# Side-chain changes in a nanobody against a phage head completion protein

Target, a phage head completion protein from Kocuria: MSLRSAPRHTVTVTTVQRVPDGMGGYEDVEQPPVTRRCNVYPLSATERYELGLQAVTTYQVFDHEQQVDPGAGPWPGGNHTRITWDGRTFQQEGEPMVHTMSRRTSHQRIVMTALAAKAR

Starting nanobody, numbered sequentially along the chain: QVQLVESGGGLVQSGDSLRLSCTASGRDVGIMPKGWYRQAPGKRRELVADISFFGSTDYADSVKGRFTISRDNTKDTVYLQMNSLKPEDTAVYYCNAFDPNEEEDYWGKGTQVTVSS

Structure prediction before any mutation:
Amino acid sequence: MSLRSAPRHTVTVTTVQRVPDGMGGYEDVEQPPVTRRCNVYPLSATERYELGLQAVTTYQVFDHEQQVDPGAGPWPGGNHTRITWDGRTFQQEGEPMVHTMSRRTSHQRIVMTALAAKAR
Amino acid sequence: QVQLVESGGGLVQSGDSLRLSCTASGRDVGIMPKGWYRQAPGKRRELVADISFFGSTDYADSVKGRFTISRDNTKDTVYLQMNSLKPEDTAVYYCNAFDPNEEEDYWGKGTQVTVSS
Repeated sequence: MSLRSAPRHTVTVTTVQRVPDGMGGYEDVEQPPVTRRCNVYPLSATERYELGLQAVTTYQVFDHEQQVDPGAGPWPGGNHTRITWDGRTFQQEGEPMVHTMSRRTSHQRIVMTALAAKAR
Repeated sequence: QVQLVESGGGLVQSGDSLRLSCTASGRDVGIMPKGWYRQAPGKRRELVADISFFGSTDYADSVKGRFTISRDNTKDTVYLQMNSLKPEDTAVYYCNAFDPNEEEDYWGKGTQVTVSS
């Protein structure tokens, strides 16, 4: 077992689908949550600054579900995805990034920020 | 550059305790998960214990209940408390740090631990 390759964490991912409300607008419909085995790390101070995220709690998620279960699909969420981890709720920032430069470390990387502005 | 400096190795008798320290220096060392590996002569390097950024720990089965990993984040230092040492624990112990942004491992030069019967 190495520090990088075995997942140490589990997150719950809830995607949101915007559907027409029948009155010319839209409503957000949460999809059933799914579980992803992963590793969670902080971002560096430099990266938080470059992304404009230095004022909020921000983490990166290395999604390892496909390494654990080869039949699993890729990370299911996009820019409007809620992530629950360690009893806290986060919002996904942007799209997943695919890291395939190393065959040993191929995975998707997701940035997430705490919903402190909405969690009172 | 990231540097890891181990200390605390030595020669002890079976049943003794020993505490290893590893001080990290360099860019972003505070966010790196850290751990201890060991390598006995003629054997492969093996994980002994690790500690995540968030404080969760994991141990090799052979050391559970005897070894404890801990850290002091104000000093960027990780410790390995080794109790009830056995001759089988004789090895060079290496400090490891993982940089998640570069996806790279960094290693110390190692400290020798020798346990006589």

All structures and binding outcomes here were computed, and none came from an assay.

## Trial 1: valine in place of Ile31, glutamine in place of Asp50

The binder's Ile31 (CDR1) lay against target Pro42 and Ser44, while Asp50 (CDR2) touched target Leu3 and formed a salt bridge with Arg8. If tested, the variant should come out far behind the reference, meaning the best design so far, here the starting one.

No reliable pose emerged. Losing the charge pair was a plausible cause, although the shorter valine may have contributed. Neither change was kept.

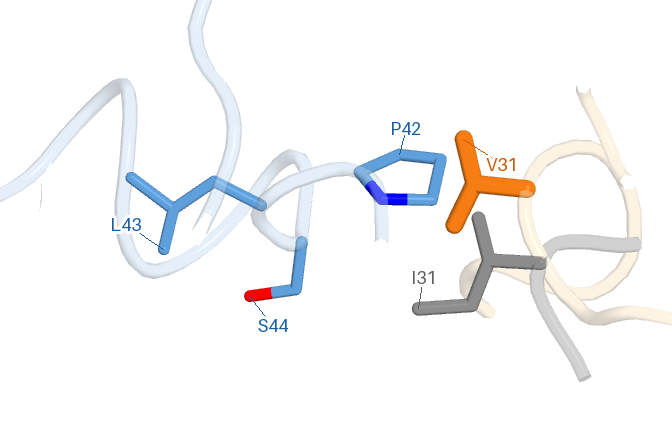
Valine in place of Ile31 near target Pro42, Leu43 and Ser44, with the old side chain gray, the new one orange and target residues blue. Dashes in these pictures mark polar contacts in a single prediction; the discussion ignores those that don't recur across predictions.

## Trial 2: leucine in place of Ile31, aspartate in place of Ser52

The binder's Ile31 rested on target Pro42 and Ser44, and Ser52 (CDR2) had no steady partner. Against the reference, predicted binding was far better.

Leu31 retained Pro42, and Asp52 hydrogen-bonded to target His9. A carboxylate probably suited this arginine-rich region, though neither change was isolated. This variant became the reference.

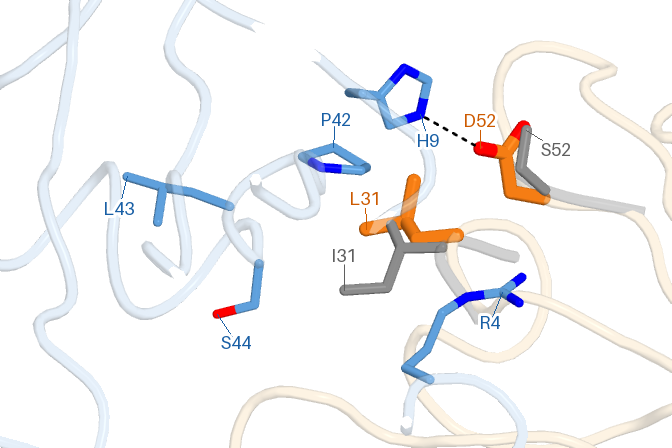
Leucine in place of Ile31 and aspartate in place of Ser52, with target Arg4, His9, Pro42, Leu43 and Ser44.

## Trial 3: isoleucine in place of Pro33, histidine in place of Phe98

The binder's Pro33 (CDR1) and Phe98 (CDR3) both contacted target Tyr41, and Phe98 also met Arg4. The computed effect on binding was a large decrease.

Ile33 still reached Tyr41, but His98 kept only Arg4. Binder Phe54 gained Tyr41, while Glu103 lost its hydrogen bond to target His99. Removing proline's rigidity or introducing a smaller, more polar ring could have been responsible. Both changes were dropped.

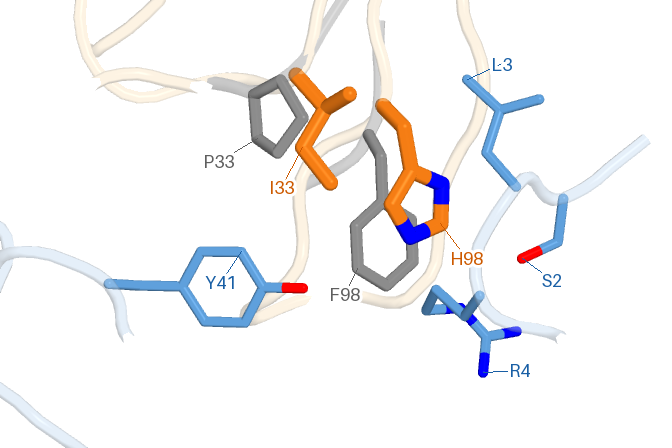
Histidine in place of Phe98 and isoleucine in place of Pro33, with target Ser2, Leu3, Arg4 and Tyr41.

## Trial 4: aspartate in place of Asn101, glutamate in place of Asp105

In the binder's CDR3, Asn101 hydrogen-bonded to target Gln60, and Asp105 grazed Leu3. In a test, this variant should come out about level with the reference.

Asp101 bonded to Ser44 as well as Gln60 but approached target Glu47, so repulsion may have offset the gain. Glu105 only brushed target Ser2. The reference stood.

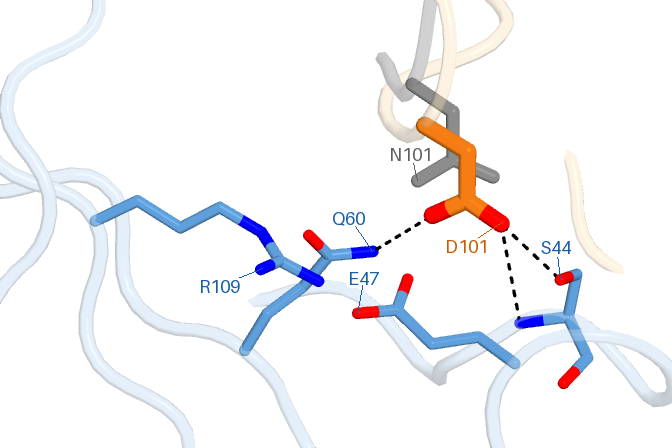
Aspartate in place of Asn101, with target Ser44, Glu47, Gln60 and Arg109.

## Trial 5: glutamine in place of Asp28, arginine in place of Asp52

The binder's Asp28 (CDR1) skimmed target Ser44 and Ala45, and Asp52 bonded to His9. Relative to the reference, modelled binding was far worse.

The complex could not be placed with confidence. A long, positive side chain near target Arg4 and Arg8 was the likelier problem. Neither change was retained.

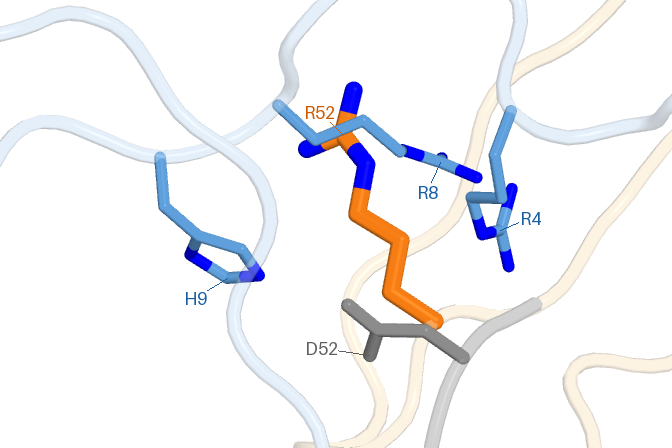
Arginine in place of Asp52, laid onto the earlier design's pose, with target Arg4, Arg8 and His9.

## Trial 6: alanine in place of Thr57, tryptophan in place of Phe98

The binder's Thr57 (CDR2) made slight contact with target Arg8, and Phe98 lay against Arg4 and Tyr41. The predicted effect on binding was an increase.

Ala57 remained marginal, and Trp98 kept only Arg4 as the pose shifted. New hydrogen bonds joined binder Asp28 to the target's Ala45 backbone, framework Tyr37 to Arg4, and Glu103 to Ser102. Tyr37 left Leu3, and Glu103 lost its His99 bond. The broad indole may have suited arginine's flat, charged end, but its contribution was not isolated. This variant became the reference.

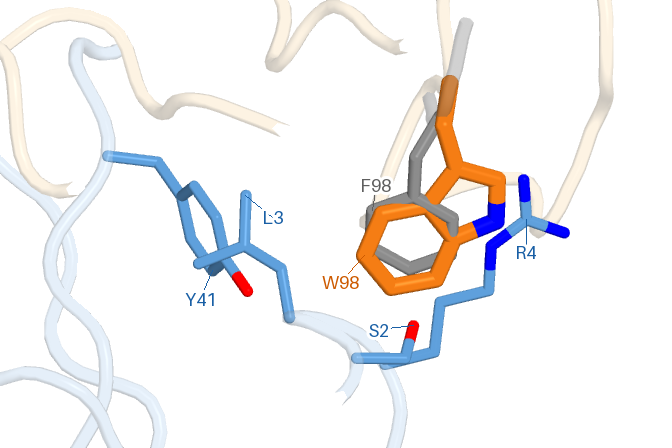
Tryptophan in place of Phe98, with target Ser2, Leu3, Arg4 and Tyr41.

## Trial 7: leucine in place of Phe53, serine in place of Trp98

The binder's Phe53 (CDR2) rested on target Pro42, and Trp98 on Arg4. If assayed, the variant should fall far behind the reference.

No dependable pose was found. Both changes removed aromatic surface, which probably supported the interface, and both were discarded.

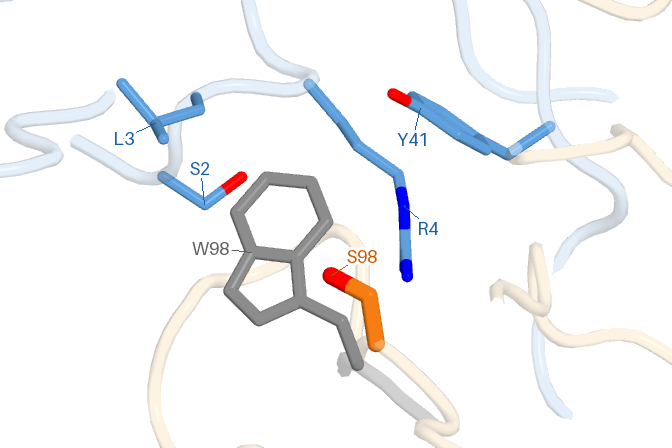
Serine in place of Trp98, with target Ser2, Leu3, Arg4 and Tyr41.

## Trial 8: threonine in place of Asp52, aspartate in place of Asn96

The binder's Asp52 touched target Leu3 and bonded to His9, while Asn96 (CDR3) hydrogen-bonded to Arg4. Predicted binding was worse than the reference's.

Thr52 contacted Leu3, Arg8 and His9 without the hydrogen bond, and Asp96 formed a salt bridge with Arg4. That bridge apparently could not offset losing Asp52, or carried its own cost. The reference was unchanged.

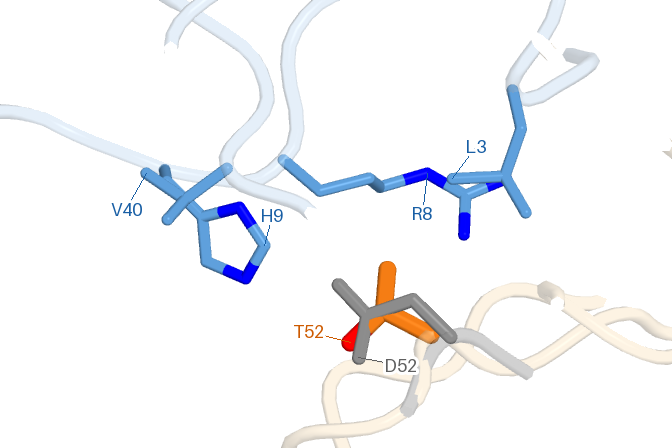
Threonine in place of Asp52, with target Leu3, Arg8, His9 and Val40.

## Trial 9: tyrosine in place of Asp50, tryptophan in place of Phe54

The binder's Asp50 paired with target Arg8 and bonded to the Leu3 backbone. Phe54 (CDR2) sat among target Val40, Pro42, Tyr59 and Trp85. Computed binding showed a decrease.

Trp54 added His9 and a hydrogen bond to the Val40 backbone, while Tyr50 lay against Arg4. The pose shifted and binder Asp52 took over the Arg8 bridge, but Tyr37, Ser56 and Glu103 lost hydrogen bonds. Replacing the small acid with a ring probably disturbed this network. Neither change was kept.

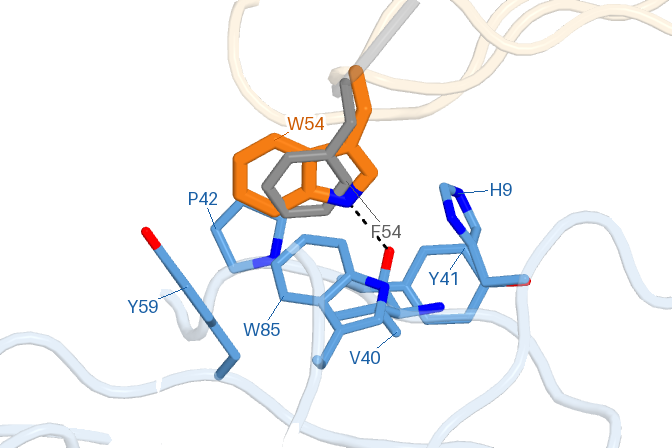
Tryptophan in place of Phe54, with target His9, Val40, Tyr41, Pro42, Tyr59 and Trp85.

## Trial 10: lysine in place of Leu31, tryptophan in place of Asp58

The binder's Leu31 contacted target Pro42, and Asp58 (CDR2) grazed Met1 and Arg8. If tested, the variant should roughly match the reference.

Lys31 retained Pro42 but approached the like-charged target Arg48. Trp58 settled against Met1 and Arg8, while binder Phe54 lost Pro42. Gains and losses may have cancelled, and the reference stood.

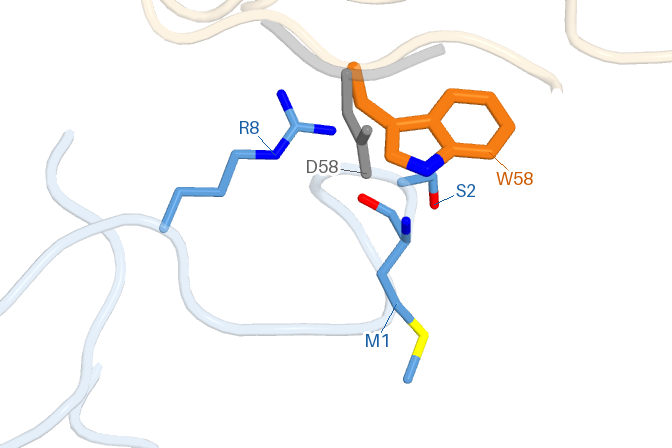
Tryptophan in place of Asp58, with target Met1, Ser2 and Arg8.

## Trial 11: valine in place of Ile51, tyrosine in place of Asn96

The binder's Ile51 (CDR2) brushed target Leu3, and Asn96 bonded to Arg4. Against the reference, expected binding was worse.

Val51 stayed peripheral, and Tyr96 lay against Leu3. Binder Trp98 gained target Tyr41 and Phe62, but Asp28 lost Ser44 and Ala45, and Tyr37 lost its Arg4 bond. The bulky ring likely disrupted hydrogen bonding around Arg4. Both changes were dropped.

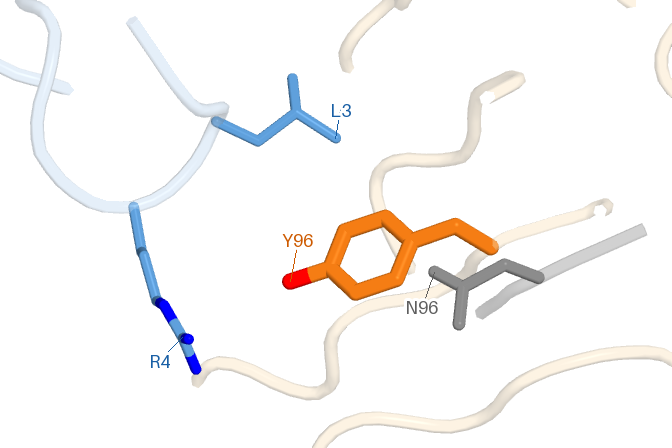
Tyrosine in place of Asn96, with target Leu3 and Arg4.

## Trial 12: tryptophan in place of Leu31, valine in place of Phe54

The binder's Leu31 touched target Pro42, while Phe54 spanned Val40, Pro42, Tyr59 and Trp85. The modelled effect on binding was a decrease.

Trp31 spread across target Pro42, Leu43, Ser44 and Arg48, but Val54 reached only Trp85. Underfilling that hydrophobic patch probably outweighed the added surface. The reference remained.

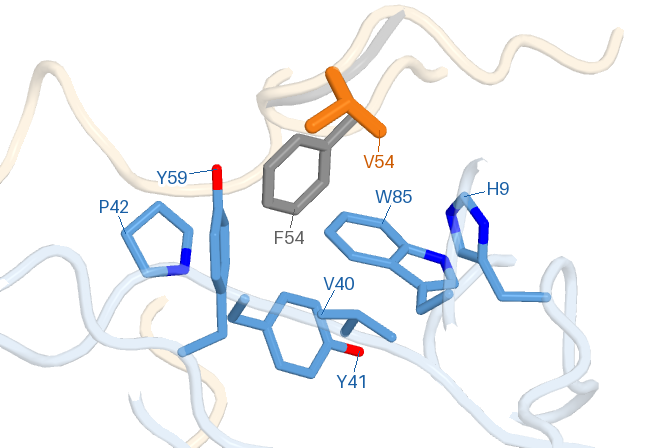
Valine in place of Phe54, with target His9, Val40, Tyr41, Pro42, Tyr59 and Trp85.

## Trial 13: tryptophan in place of Arg27, asparagine in place of Phe53

The binder's Arg27 (CDR1) skimmed target Thr46, and Phe53 covered Pro42. In a test, this variant should trail the reference by a wide margin.

Both new residues kept those partners. Binder Phe54 traded Pro42 for His9, Trp98 gained Tyr41, and Glu103 bonded to His99. These contacts did not clearly explain so large a drop, though a polar amide may have covered proline poorly. Neither change was retained.

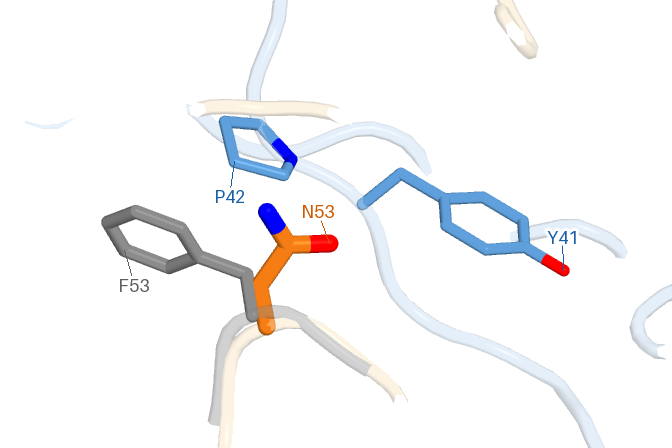
Asparagine in place of Phe53, with target Tyr41 and Pro42.

## Trial 14: glutamate in place of Pro100, lysine in place of Asn101

The binder's Pro100 (CDR3) lay against target Tyr41 and Phe62, and Asn101 bonded to Gln60. Predicted binding was about equivalent to the reference's.

Glu100 kept both contacts and hydrogen-bonded to target Tyr41 and His64. Lys101 exchanged the Gln60 bond for contact with Arg109, and binder Trp98 gained Leu3. The trades appeared to balance, and the reference stood.

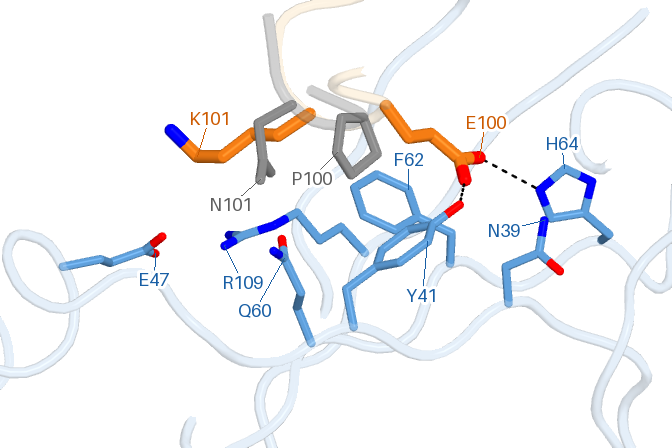
Glutamate in place of Pro100 and lysine in place of Asn101, with target Asn39, Tyr41, Glu47, Gln60, Phe62, His64 and Arg109.

## Trial 15: serine in place of Asp58, serine in place of Asp105

The binder's Asp58 grazed target Met1 and Arg8, while Asp105 by now formed a salt bridge with Arg4. Computed binding showed essentially no change.

Ser58 hydrogen-bonded to Arg8 and Ser105 to Arg4, suggesting that neutral hydroxyls could stand in for these acids. The changes were not adopted.

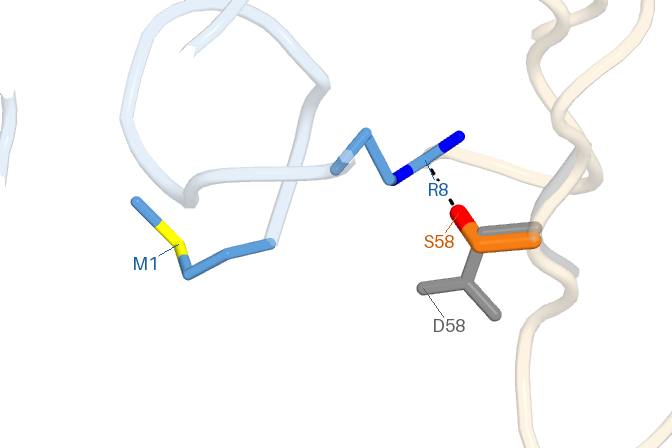
Serine in place of Asp58, with target Met1 and Arg8.

## Trial 16: glutamine in place of Arg27, tryptophan in place of Phe54

The binder's Arg27 brushed target Thr46, and Phe54 occupied the patch around Tyr59 and Trp85. If tested, the variant should come out about even with the reference.

Gln27 bonded to Thr46, Trp54 again added His9 and the Val40 backbone bond, and binder Ser56 gained side contact with Arg8. The patch seemed to accept either ring, which pointed to Tyr50 as the liability in trial 9. The reference was kept.

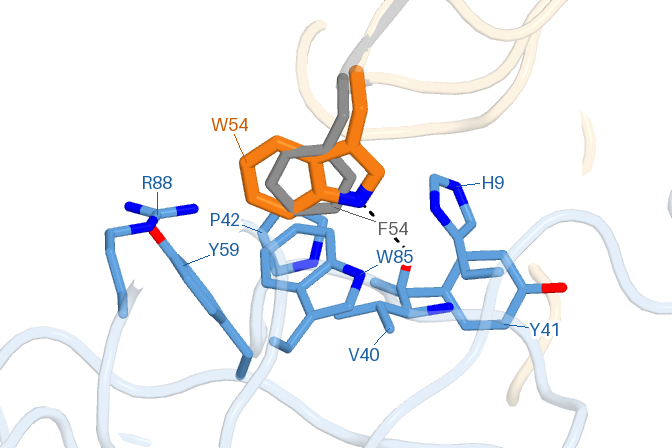
Tryptophan in place of Phe54, with target His9, Val40, Tyr41, Pro42, Tyr59, Trp85 and Arg88.

## Trial 17: aspartate in place of Ser56, tryptophan in place of Pro100

The backbone of binder Ser56 (CDR2) bonded to target Arg8, and Pro100 contacted Tyr41 and Phe62. Relative to the reference, predicted binding was far worse.

Asp56 bonded to target His9 instead, Trp100 added Pro42, and binder Asn101 lost Gln60. The indole may have crowded CDR3, or Asp56 may have competed with Asp52 for His9. Both changes were discarded.

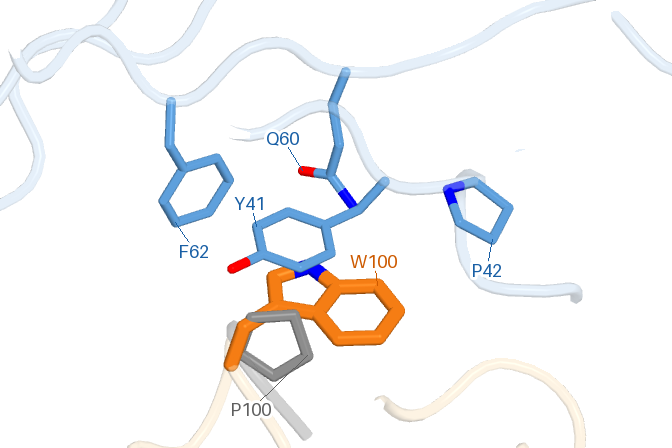
Tryptophan in place of Pro100, with target Tyr41, Pro42, Gln60 and Phe62.

## Trial 18: serine in place of Asp50, aspartate in place of Asn101

The binder's Asp50 engaged target Leu3 and Arg8, and Asn101 bonded to Gln60. The expected effect on binding was a decrease.

Ser50 kept only a hydrogen bond to Arg8, and binder Tyr37 and Glu103 lost their bonds to Arg4 and Ser102. Asp101 made the same contacts as in trial 4, where the outcome was level, so losing Asp50 was the likelier cause. Neither change was kept.

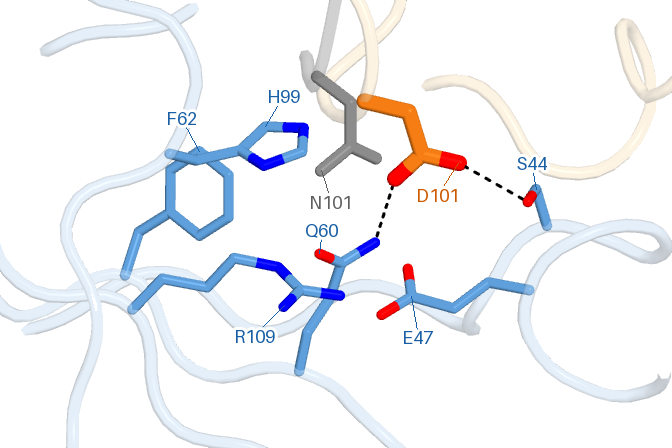
Aspartate in place of Asn101, with target Ser44, Glu47, Gln60, Phe62, His99 and Arg109.

## Overall best design

The trial 6 variant, carrying Leu31, Asp52, Ala57 and Trp98, had a confidently modelled interface and was predicted to bind far better than the start.

Final sequence: QVQLVESGGGLVQSGDSLRLSCTASGRDVGLMPKGWYRQAPGKRRELVADIDFFGSADYADSVKGRFTISRDNTKDTVYLQMNSLKPEDTAVYYCNAWDPNEEEDYWGKGTQVTVSS

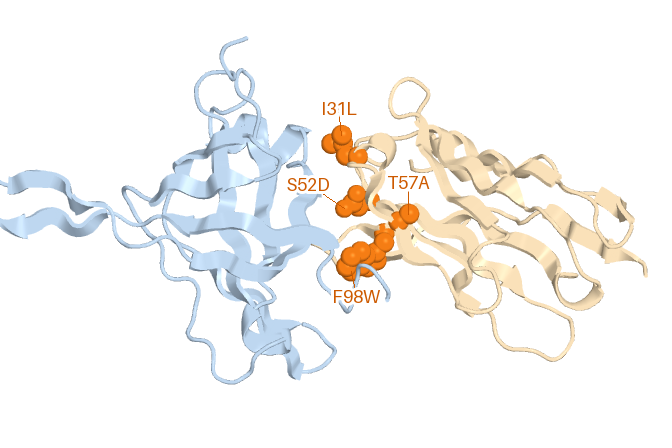
The final complex, with the target pale blue, the binder pale orange and side chains differing from the start as orange spheres.

## What the predictions favored

Because changes came in pairs, these preferences remained inferences. At the target's basic N-terminal stretch, the predictions favored aspartates at binder positions 50 and 52, facing Arg8 and His9. Target Arg4 was best served by tryptophan at binder position 98, with hydrogen bonds from Asn96 and Tyr37.

On the hydrophobic surface, they favored phenylalanine at binder position 53 against target Pro42, with Leu31 alongside, and a large aromatic at 54 against Val40, Tyr59 and Trp85. Binder positions 58, 101 and 105 appeared more tolerant.

The changes to avoid were removing the acid at binder position 50 or 52, shrinking the rings at 53, 54 or 98, and possibly adding bulky rings at 96 or 100. Extra contacts alone did not ensure better predicted binding.